# Mutating an antibody Fv against an S1 motif protein

The target was an S1 motif domain-containing protein from Actinomycetes.

Target sequence: MSWTEFENTHTVGDIIEGVVAGTVPFGSWVEYLGVTGLVYQRQLPVGTTVSVRITNIDQDRQRFSLQEL

Starting Fv, numbered sequentially along each chain: VH: EVQLVESGGGLVQPGGSLRLSCAASGFTIRDYIIHWVRQAPGQGLEWVAYITPFNGGASYADSVKGRFTISADTSKNTAYLQMNSLRAEDTAVYYCARTDPDSILFSFQHVLDYWGQGTLVTVSS VL: DIQMTQSPSSLSASVGDRVTITCRASQSISNDLAWYQQKPGKAPKLLIYSTSTLQSGVPSRFSGSRSGTDFTLTISSLQPEDFATYYCQQTGFPTGEITFGQGTKVEIK

Predicted starting complex, target first:
């Protein structure tokens, strides 16, 4: 999925299912259909599927943040 | 009033150890990112490490990996830098600083909005 | 691995002069740049974040701008209290490490 497709089909509050792709000290990268978002403050097990809510979409940086359900 | 106060600096021999403290007031460190940044005499700023006190996650500059450990005690609203195997090149003023969690939520930025006044570490024979 | 290169390394100027300091990123960093002021014997102080946003309490004579990977801090009318060293910082994540420019010392006659 391109960023343009993601931006046009999703909004803050949407719930998506993504796969944990990696971690950093301040959170986890979650991959969703070729786009990647950040779950802040949670170091989730890599390779697991998680249900997450979109909490912010940054159009200029083509990034989005997530909250685990 | 937001304040960060460093303490624990002093004179130490090469190979020695020292523990710095960063006491915070006016905010709760649990949700912030706390950094250590150092400045050798007459030199520029060098980032050392950060911690996310909520989960204990930490990151280190390559120059200090394996020798320094950052930690936090949220019940005391204080962050720490344990420095081991000290070298002459570790001589510097050590500052603590913070990053607001909202800055992280907007694309993972480490803006250092408040700084302490620093504590001097001298590593010399 | 993003390097931040400041220029000049030092300058002298008179009160009332317009002063510009540049910081070049080794690759694109969007608007992820902050400026700090450090007076002798003091901690650094945040002036500007996100390229051009003034921190609360910073005088309006300070401004920031960007052209590509070149970032500029401008002091529109230099005051005696602006004697300091100025640092830029790449604030984004991609490097894994936080990096600063080497600093620009501003001296007032």
């Amino acid at each position: 999925m391109s960023w343009t497709e993601f931006e046009n089909t999703h909004t803050v509050g949407d719930i998506i299912e993504g796969v944990v792709a990696g971690t950093v000290p301040f959170g986890s990268w979650v991959e969703y259909l070729g786009v990647t978002g950040l779950v802040y403050q949670r170091q989730l097990p890599v390779g697991t599927t998680v249900s997450v809510r979109i909490t912010n979409i940054d159009q200029d940086r083509q990034r989005f943040s997530l909250q685990e359900l | 009033e937001v304040q960060l106060v460093e303490s624990g600096g002093g004179l130490v021999q090469p190979g020695g150890s020292l523990r710095l403290s960063c006491a915070a007031s006016g905010f709760t460190i649990r949700d912030y990112i706390i950094h250590w940044v150092r400045q050798a005499p007459g030199q520029g700023l060098e980032w050392v490490a950060y911690i996310t006190p909520f989960n204990g996650g930490a990151s280190y500059a390559d120059s200090v990996k394996g020798r320094f450990t950052i930690s936090a005690d949220t019940s005391k609203n204080t962050a720490y830098l344990q420095m081991n195997s000290l070298r002459a090149e570790d001589t510097a003023v050590y500052y603590c600083a913070r990053t607001d969690p909202d800055s992280i939520l907007f694309s993972f930025q480490h803006v250092l909005d408040y700084w302490g006044q620093g504590t001097l570490v001298t590593v010399s024979s | 691995d993003i390097q931040m290169t400041q220029s000049p390394s030092s300058l002298s100027a008179s009160v009332g002069d317009r002063v510009t300091i540049t910081c070049r990123a080794s690759q694109s960093i969007s608007n992820d740049l902050a400026w700090y002021q450090q007076k002798p014997g003091k901690a650094p102080k945040l002036l500007i974040y996100s390229t051009s946003t003034l921190q609360s309490g910073v005088p309006s004579r300070f401004s920031g701008s960007r052209s590509g990977t070149d970032f500029t801090l401008t002091i529109s009318s230099l005051q005696p209290e602006d004697f300091a060293t100025y640092y830029c910082q790449q604030t984004g994540f991609p490097t894994g490490e936080i990096t600063f420019g080497q600093g620009t010392k501003v001296e007032i006659k």

All structures and effects on binding described here came from a prediction model, not from laboratory measurements.

## Round 1

VH Asn55 to Gly and Ser59 to Ile in CDR-H2 were combined with VH Pro101 to Trp in CDR-H3. The variant ranked worse than the starting design and was dropped. Neither Fv could be placed reliably on the target, so there were no contacts to explain the difference.

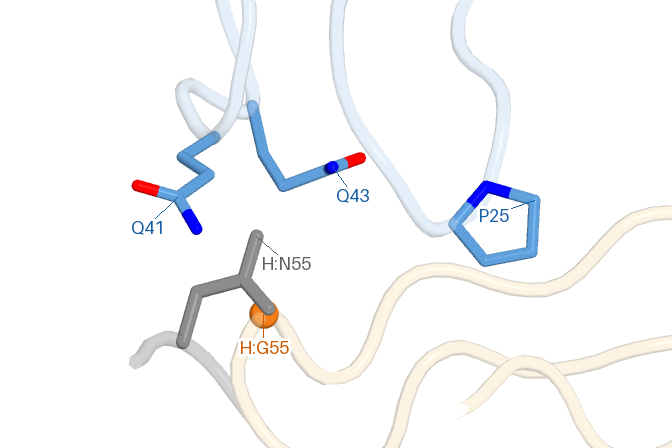
VH Asn55 to Gly near target Pro25, Gln41 and Gln43, with the old side chain in gray, the new residue in orange and the target in blue. Here and below, any dashes link polar atoms that lie close in one sampled model; the text follows the consensus of the predictions, so the two can differ.

## Round 2

VH Phe54 to Leu and Gly57 to Leu in CDR-H2, with VH Phe106 to Trp in CDR-H3, scored about level with the start and were not kept. Reshuffling hydrophobic bulk across these loops left the binding mode unresolved.

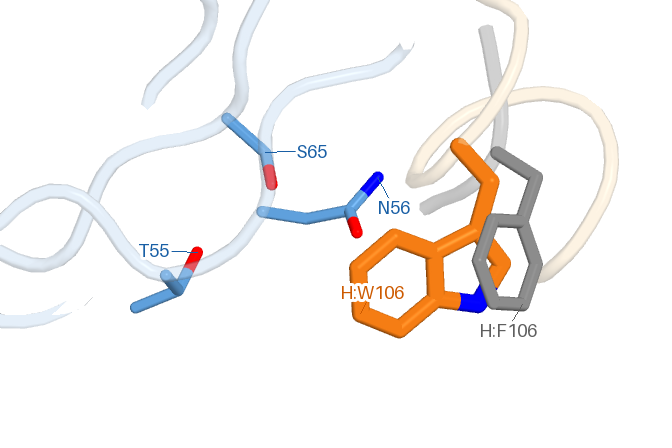
VH Phe106 to Trp beside target Thr55, Asn56 and Ser65.

## Round 3

For VH Phe106 to Tyr alone, the predicted effect was roughly neutral. Adding a hydroxyl to the ring produced no trustworthy interface, and the starting design stayed.

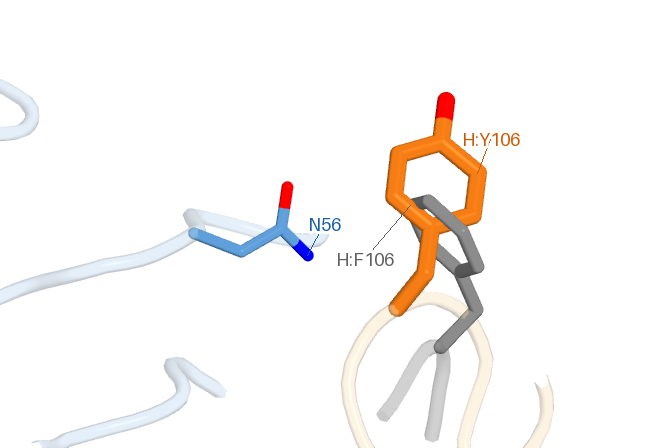
VH Phe106 to Tyr beside target Asn56.

## Round 4

VH Tyr50 to Phe, which removed a hydroxyl from CDR-H2, left the ranking essentially unchanged. The position of the Fv was still uncertain, and the mutation was not carried forward.

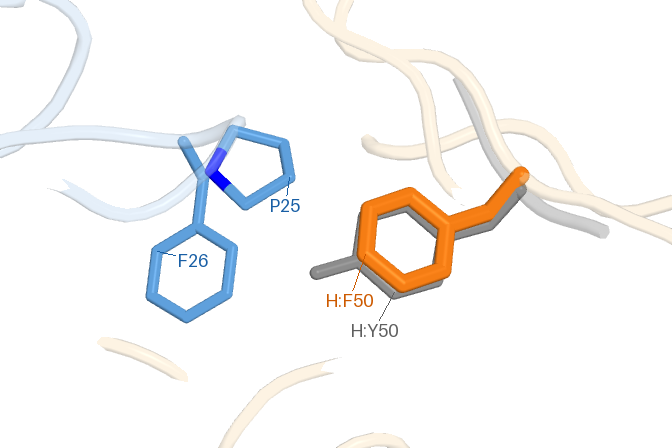
VH Tyr50 to Phe with target Pro25 and Phe26.

## Round 5

CDR-H3 received VH Leu105 to Met, Phe108 to Gln and Gln109 to Glu. The predicted effect was strongly positive, and this became the best design so far.

For the first time, the model settled on a definite interface. VH Met105 lay against target Tyr40, and its backbone hydrogen-bonded to target Ser65. VH Gln108 fitted among target Trp29, Leu38 and Arg63, forming a hydrogen bond to the backbone of target Phe64. VH Glu109 made a salt bridge with target Arg61.

Each change made chemical sense: methionine can bend around a ring, glutamine can satisfy a backbone polar group as phenylalanine cannot, and glutamate complements arginine's charge. Because they arrived together, none could be given the credit alone.

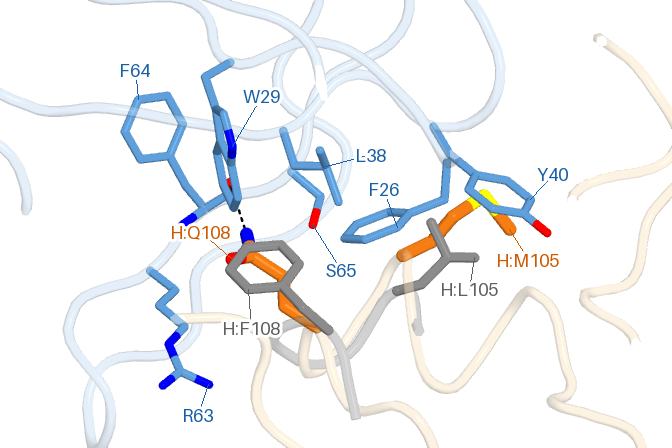
VH Phe108 to Gln and Leu105 to Met among target Trp29, Leu38, Tyr40, Arg63, Phe64 and Ser65.

## Round 6

VH Gly57 to Ile scored below the round 5 design and was discarded. The glycine had only grazed target Pro25, whereas isoleucine rested against both Pro25 and Gln43 of the target. However, nearby VH Asn55 lost its hydrogen bond to the backbone of target Gln41. The added bulk may have nudged CDR-H2 out of position, costing more than the new packing returned.

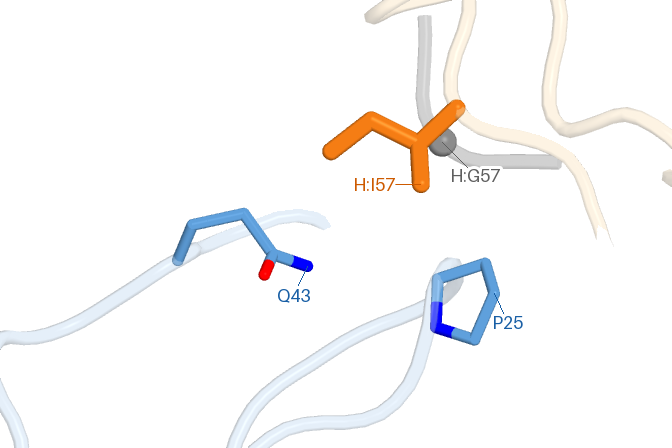
VH Gly57 to Ile with target Pro25 and Gln43.

## Round 7

VH Ala58 to Ser was tried with VL Ser30 to Asn and VL Ser50 to Arg. The set was expected to reduce affinity sharply and was dropped.

Beforehand, VH Ala58 had been in marginal contact with target Pro25, as had VL Ser30 with target Arg61 and Arg63, while VL Ser50 in CDR-L2 hydrogen-bonded to Arg61. Afterwards, no reliable complex emerged. Putting a long, positive side chain beside a target arginine was the likeliest problem, although it was not tested separately.

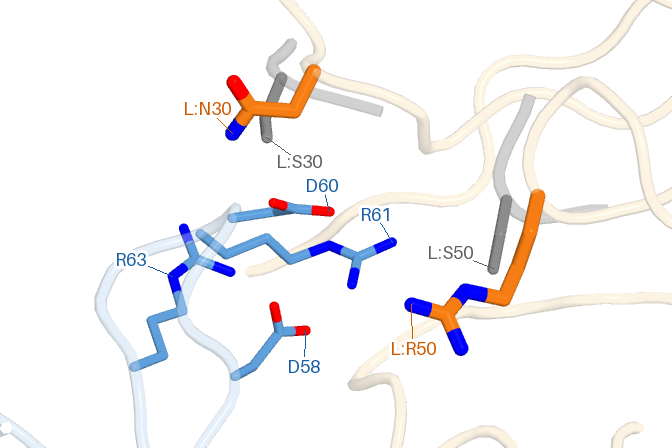
VL Ser30 to Asn and Ser50 to Arg near target Asp58, Asp60, Arg61 and Arg63.

## Round 8

With VH Gly57 to Arg, the Fv ranked worse, and the round 5 design stood. Like isoleucine, arginine added packing against target Pro25 and Gln43 while the hydrogen bond from VH Asn55 to target Gln41 disappeared. The same result from such different side chains suggested that this position needed glycine's small size or backbone freedom.

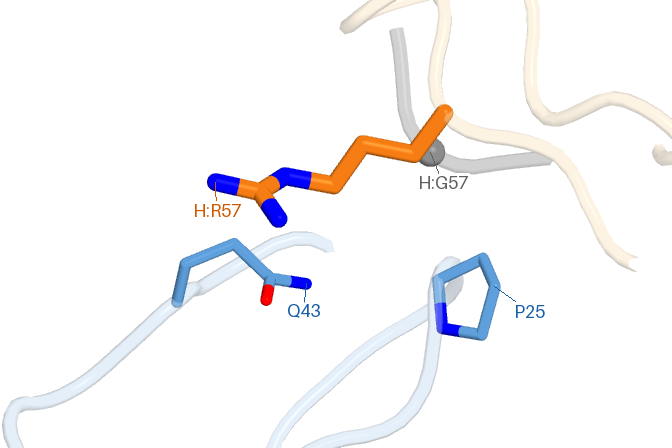
VH Gly57 to Arg with target Pro25 and Gln43.

## Round 9

VH Tyr32 to Glu in CDR-H1 and VL Asp32 to Trp in CDR-L1 together scored far below the best design so far and were rejected. VH Tyr32 had merely brushed target Tyr40, but VL Asp32 had formed salt bridges with target Arg61 and Arg63. The variant had no dependable placement, plausibly because a bulky, neutral indole could not replace that charge pairing. The VH mutation may also have contributed.

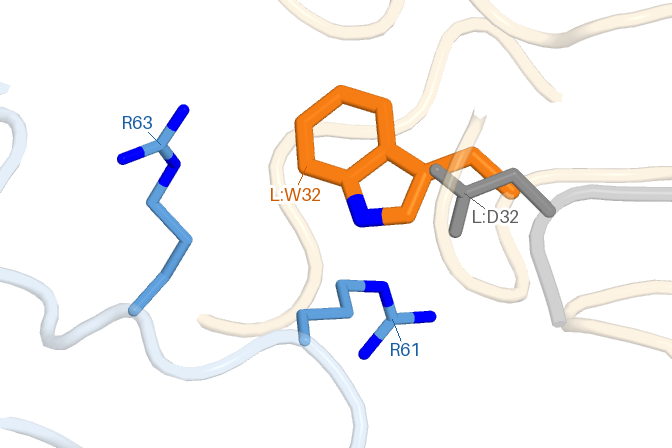
VL Asp32 to Trp with target Arg61 and Arg63.

## Round 10

VH Phe106 to Trp was paired with VL Asp32 to Glu. The predicted effect was strongly negative, so neither was kept.

VH Phe106 had leaned on target Asn56 and hydrogen-bonded to it through its backbone, while VL Asp32 engaged the target arginines. After the mutations, the binding mode was undefined. Since glutamate preserved the charge, the trouble probably lay in its extra length, the larger ring at VH 106, or both.

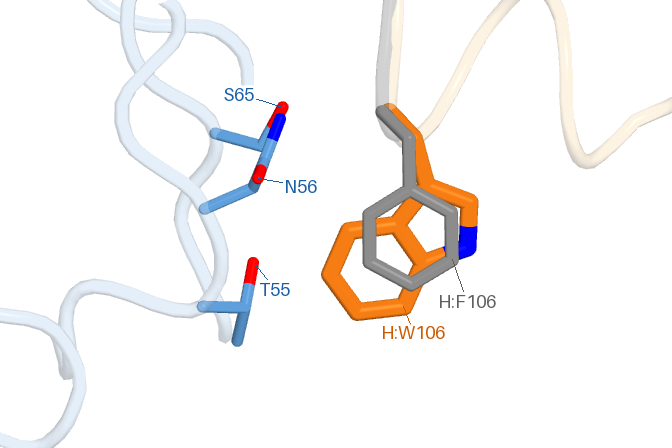
VH Phe106 to Trp near target Thr55, Asn56 and Ser65.

## Round 11

A variant carrying VH Asn55 to Tyr, Pro101 to Val and Ile104 to Tyr ranked far worse and was set aside.

VH Asn55 had hydrogen-bonded to the target backbone at Pro25 and Gln41 and lain against Gln43. VH Pro101 and Ile104 had both contacted target Tyr40, with Ile104 also reaching target Phe26. The variant could not be positioned with confidence. Tyrosine was unlikely to reproduce asparagine's short polar links, but disturbed packing around target Tyr40 was an equally reasonable explanation.

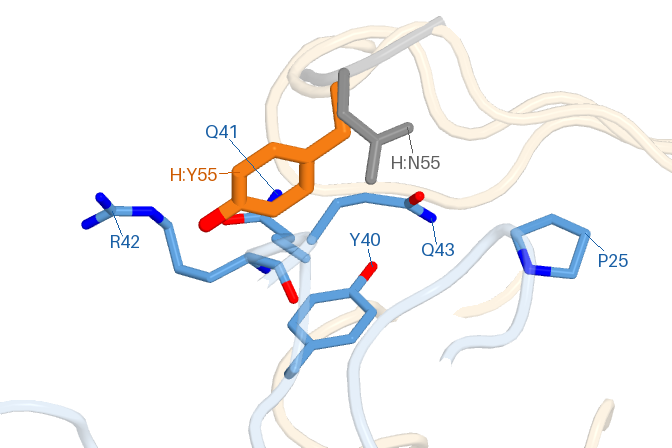
VH Asn55 to Tyr, with the variant laid onto the earlier design's pose, near target Pro25, Tyr40, Gln41, Arg42 and Gln43.

## Round 12

VH Asp31 to Gly, Ile33 to Arg and Phe54 to Tyr were together expected to reduce affinity greatly, leaving the round 5 design in place.

In that design, the VH Asp31 backbone hydrogen-bonded to target Tyr40, VH Ile33 sat against target Phe26 and Tyr40, and VH Phe54 covered target Gln41 and Arg42. No credible interface remained in the variant. Forcing a charged arginine into isoleucine's place among aromatic rings may have been costly, though the effects could not be separated.

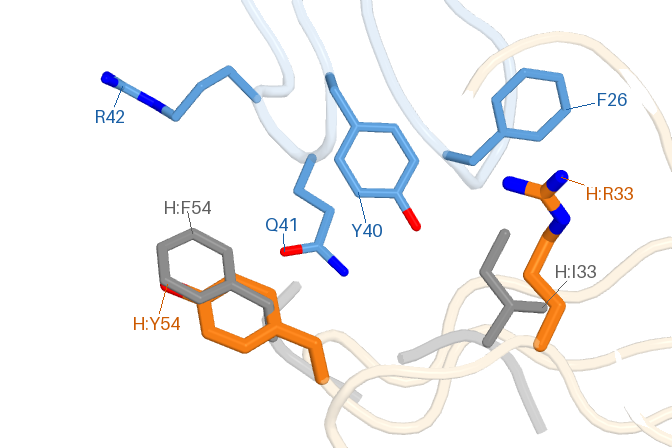
VH Phe54 to Tyr and Ile33 to Arg with target Phe26, Tyr40, Gln41 and Arg42.

## Round 13

VH Tyr50 to Leu was combined with VL Phe93 to Ser in CDR-L3. The pair scored above the round 5 design and became the best design so far.

VH Tyr50 had contacted target Pro25 and Phe26, and leucine kept only Pro25. VL Phe93 had rested on target Val24 and Phe26, whereas serine scarcely reached Phe26. Elsewhere, VH Ile104 lost contact with target Phe26, and the VL Pro94 backbone gained a hydrogen bond to target Trp29. With mostly losses, the contacts did not readily explain the improvement, although removing bulk may have eased crowding around target Phe26.

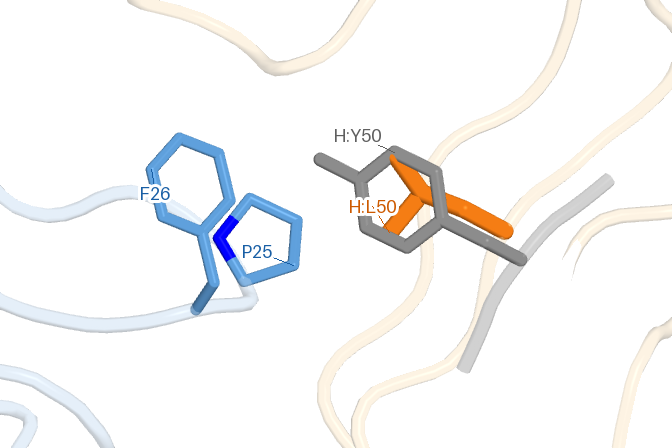
VH Tyr50 to Leu with target Pro25 and Phe26.

## Round 14

VH Ser107 to Asn and Gln108 to Tyr ranked far worse than the round 13 design and were not retained.

VH Asn107 kept the backbone hydrogen bond to target Arg63. VH Tyr108 kept glutamine's partners, adding packing against target Phe64 and a hydrogen bond to the backbone of target Leu38. These contacts did not account for the decline. The rigid ring may have fitted with strain, or position 107 may have needed a small residue.

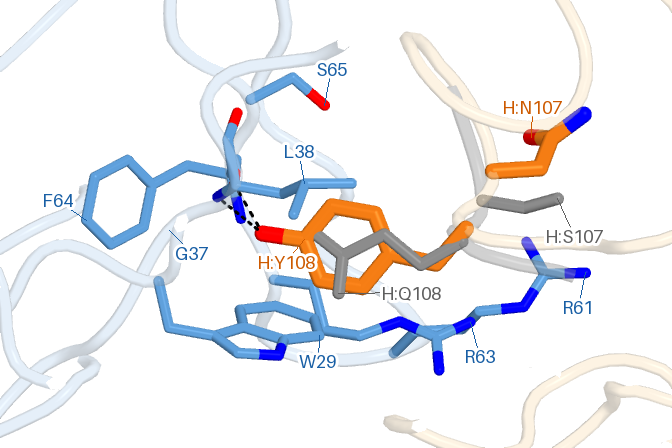
VH Gln108 to Tyr and Ser107 to Asn among target Trp29, Leu38, Arg61, Arg63 and Phe64.

## Round 15

VL Ser93 to Phe, a return to the original residue, was expected to enhance affinity over the round 13 design and was kept.

Where serine had only skimmed target Phe26, the ring now lay against target Trp29 and Arg63, a different site from its earlier one. VH Ser107 gained contact with target Arg61, while the hydrogen bond from VL Pro94 to target Trp29 was lost. Aromatic packing against an indole and an arginine plausibly outweighed that loss.

This design differed from that of round 5 only by VH Tyr50 to Leu, which isolated the leucine as a predicted gain. It may have allowed the VL ring to settle differently.

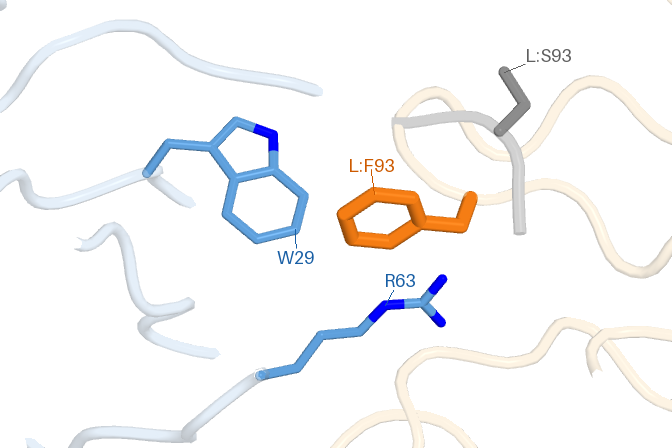
VL Ser93 to Phe with target Trp29 and Arg63.

## The final design

The round 15 design was the best overall and ranked far better than the start, with a confidently predicted interface. It carried VH Tyr50 to Leu, Leu105 to Met, Phe108 to Gln and Gln109 to Glu, with the original VL.

Final sequence: VH: EVQLVESGGGLVQPGGSLRLSCAASGFTIRDYIIHWVRQAPGQGLEWVALITPFNGGASYADSVKGRFTISADTSKNTAYLQMNSLRAEDTAVYYCARTDPDSIMFSQEHVLDYWGQGTLVTVSS VL: DIQMTQSPSSLSASVGDRVTITCRASQSISNDLAWYQQKPGKAPKLLIYSTSTLQSGVPSRFSGSRSGTDFTLTISSLQPEDFATYYCQQTGFPTGEITFGQGTKVEIK

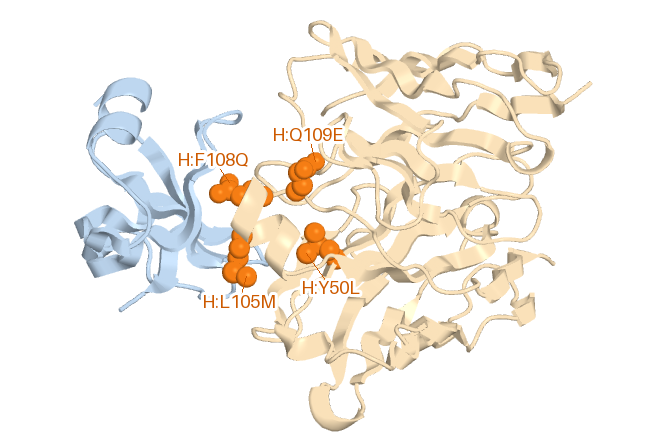
The final complex, with the target in pale blue, the Fv in pale orange and side chains that differ from the start as orange spheres.

## What the predictions favored

The predictions favored acidic partners for target Arg61 and Arg63: VL Asp32 for both and VH Glu109 for Arg61, supported by a small, polar VL Ser50. Around target Trp29, they favored a slender amide at VH 108 and an aromatic ring at VL 93.

Target Tyr40 was met by nonpolar VH Ile33, Pro101, Ile104 and Met105, while the backbone of VH 105 to 107 hydrogen-bonded to target Ser65, Asn56 and Arg63. Near target Pro25 and Gln41, the preferred CDR-H2 had leucine at VH 50, phenylalanine at 54, a hydrogen-bonding asparagine at 55 and glycine at 57.

The clearest thing to avoid was bulk at VH 57. Combined mutations argued more tentatively against positive charge at VL 50 or VH 33, and against larger residues at VL 32 or VH 55, 107 and 108. Preserving the fit of existing hydrogen bonds and salt bridges appeared to serve predicted binding better than simply adding contacts.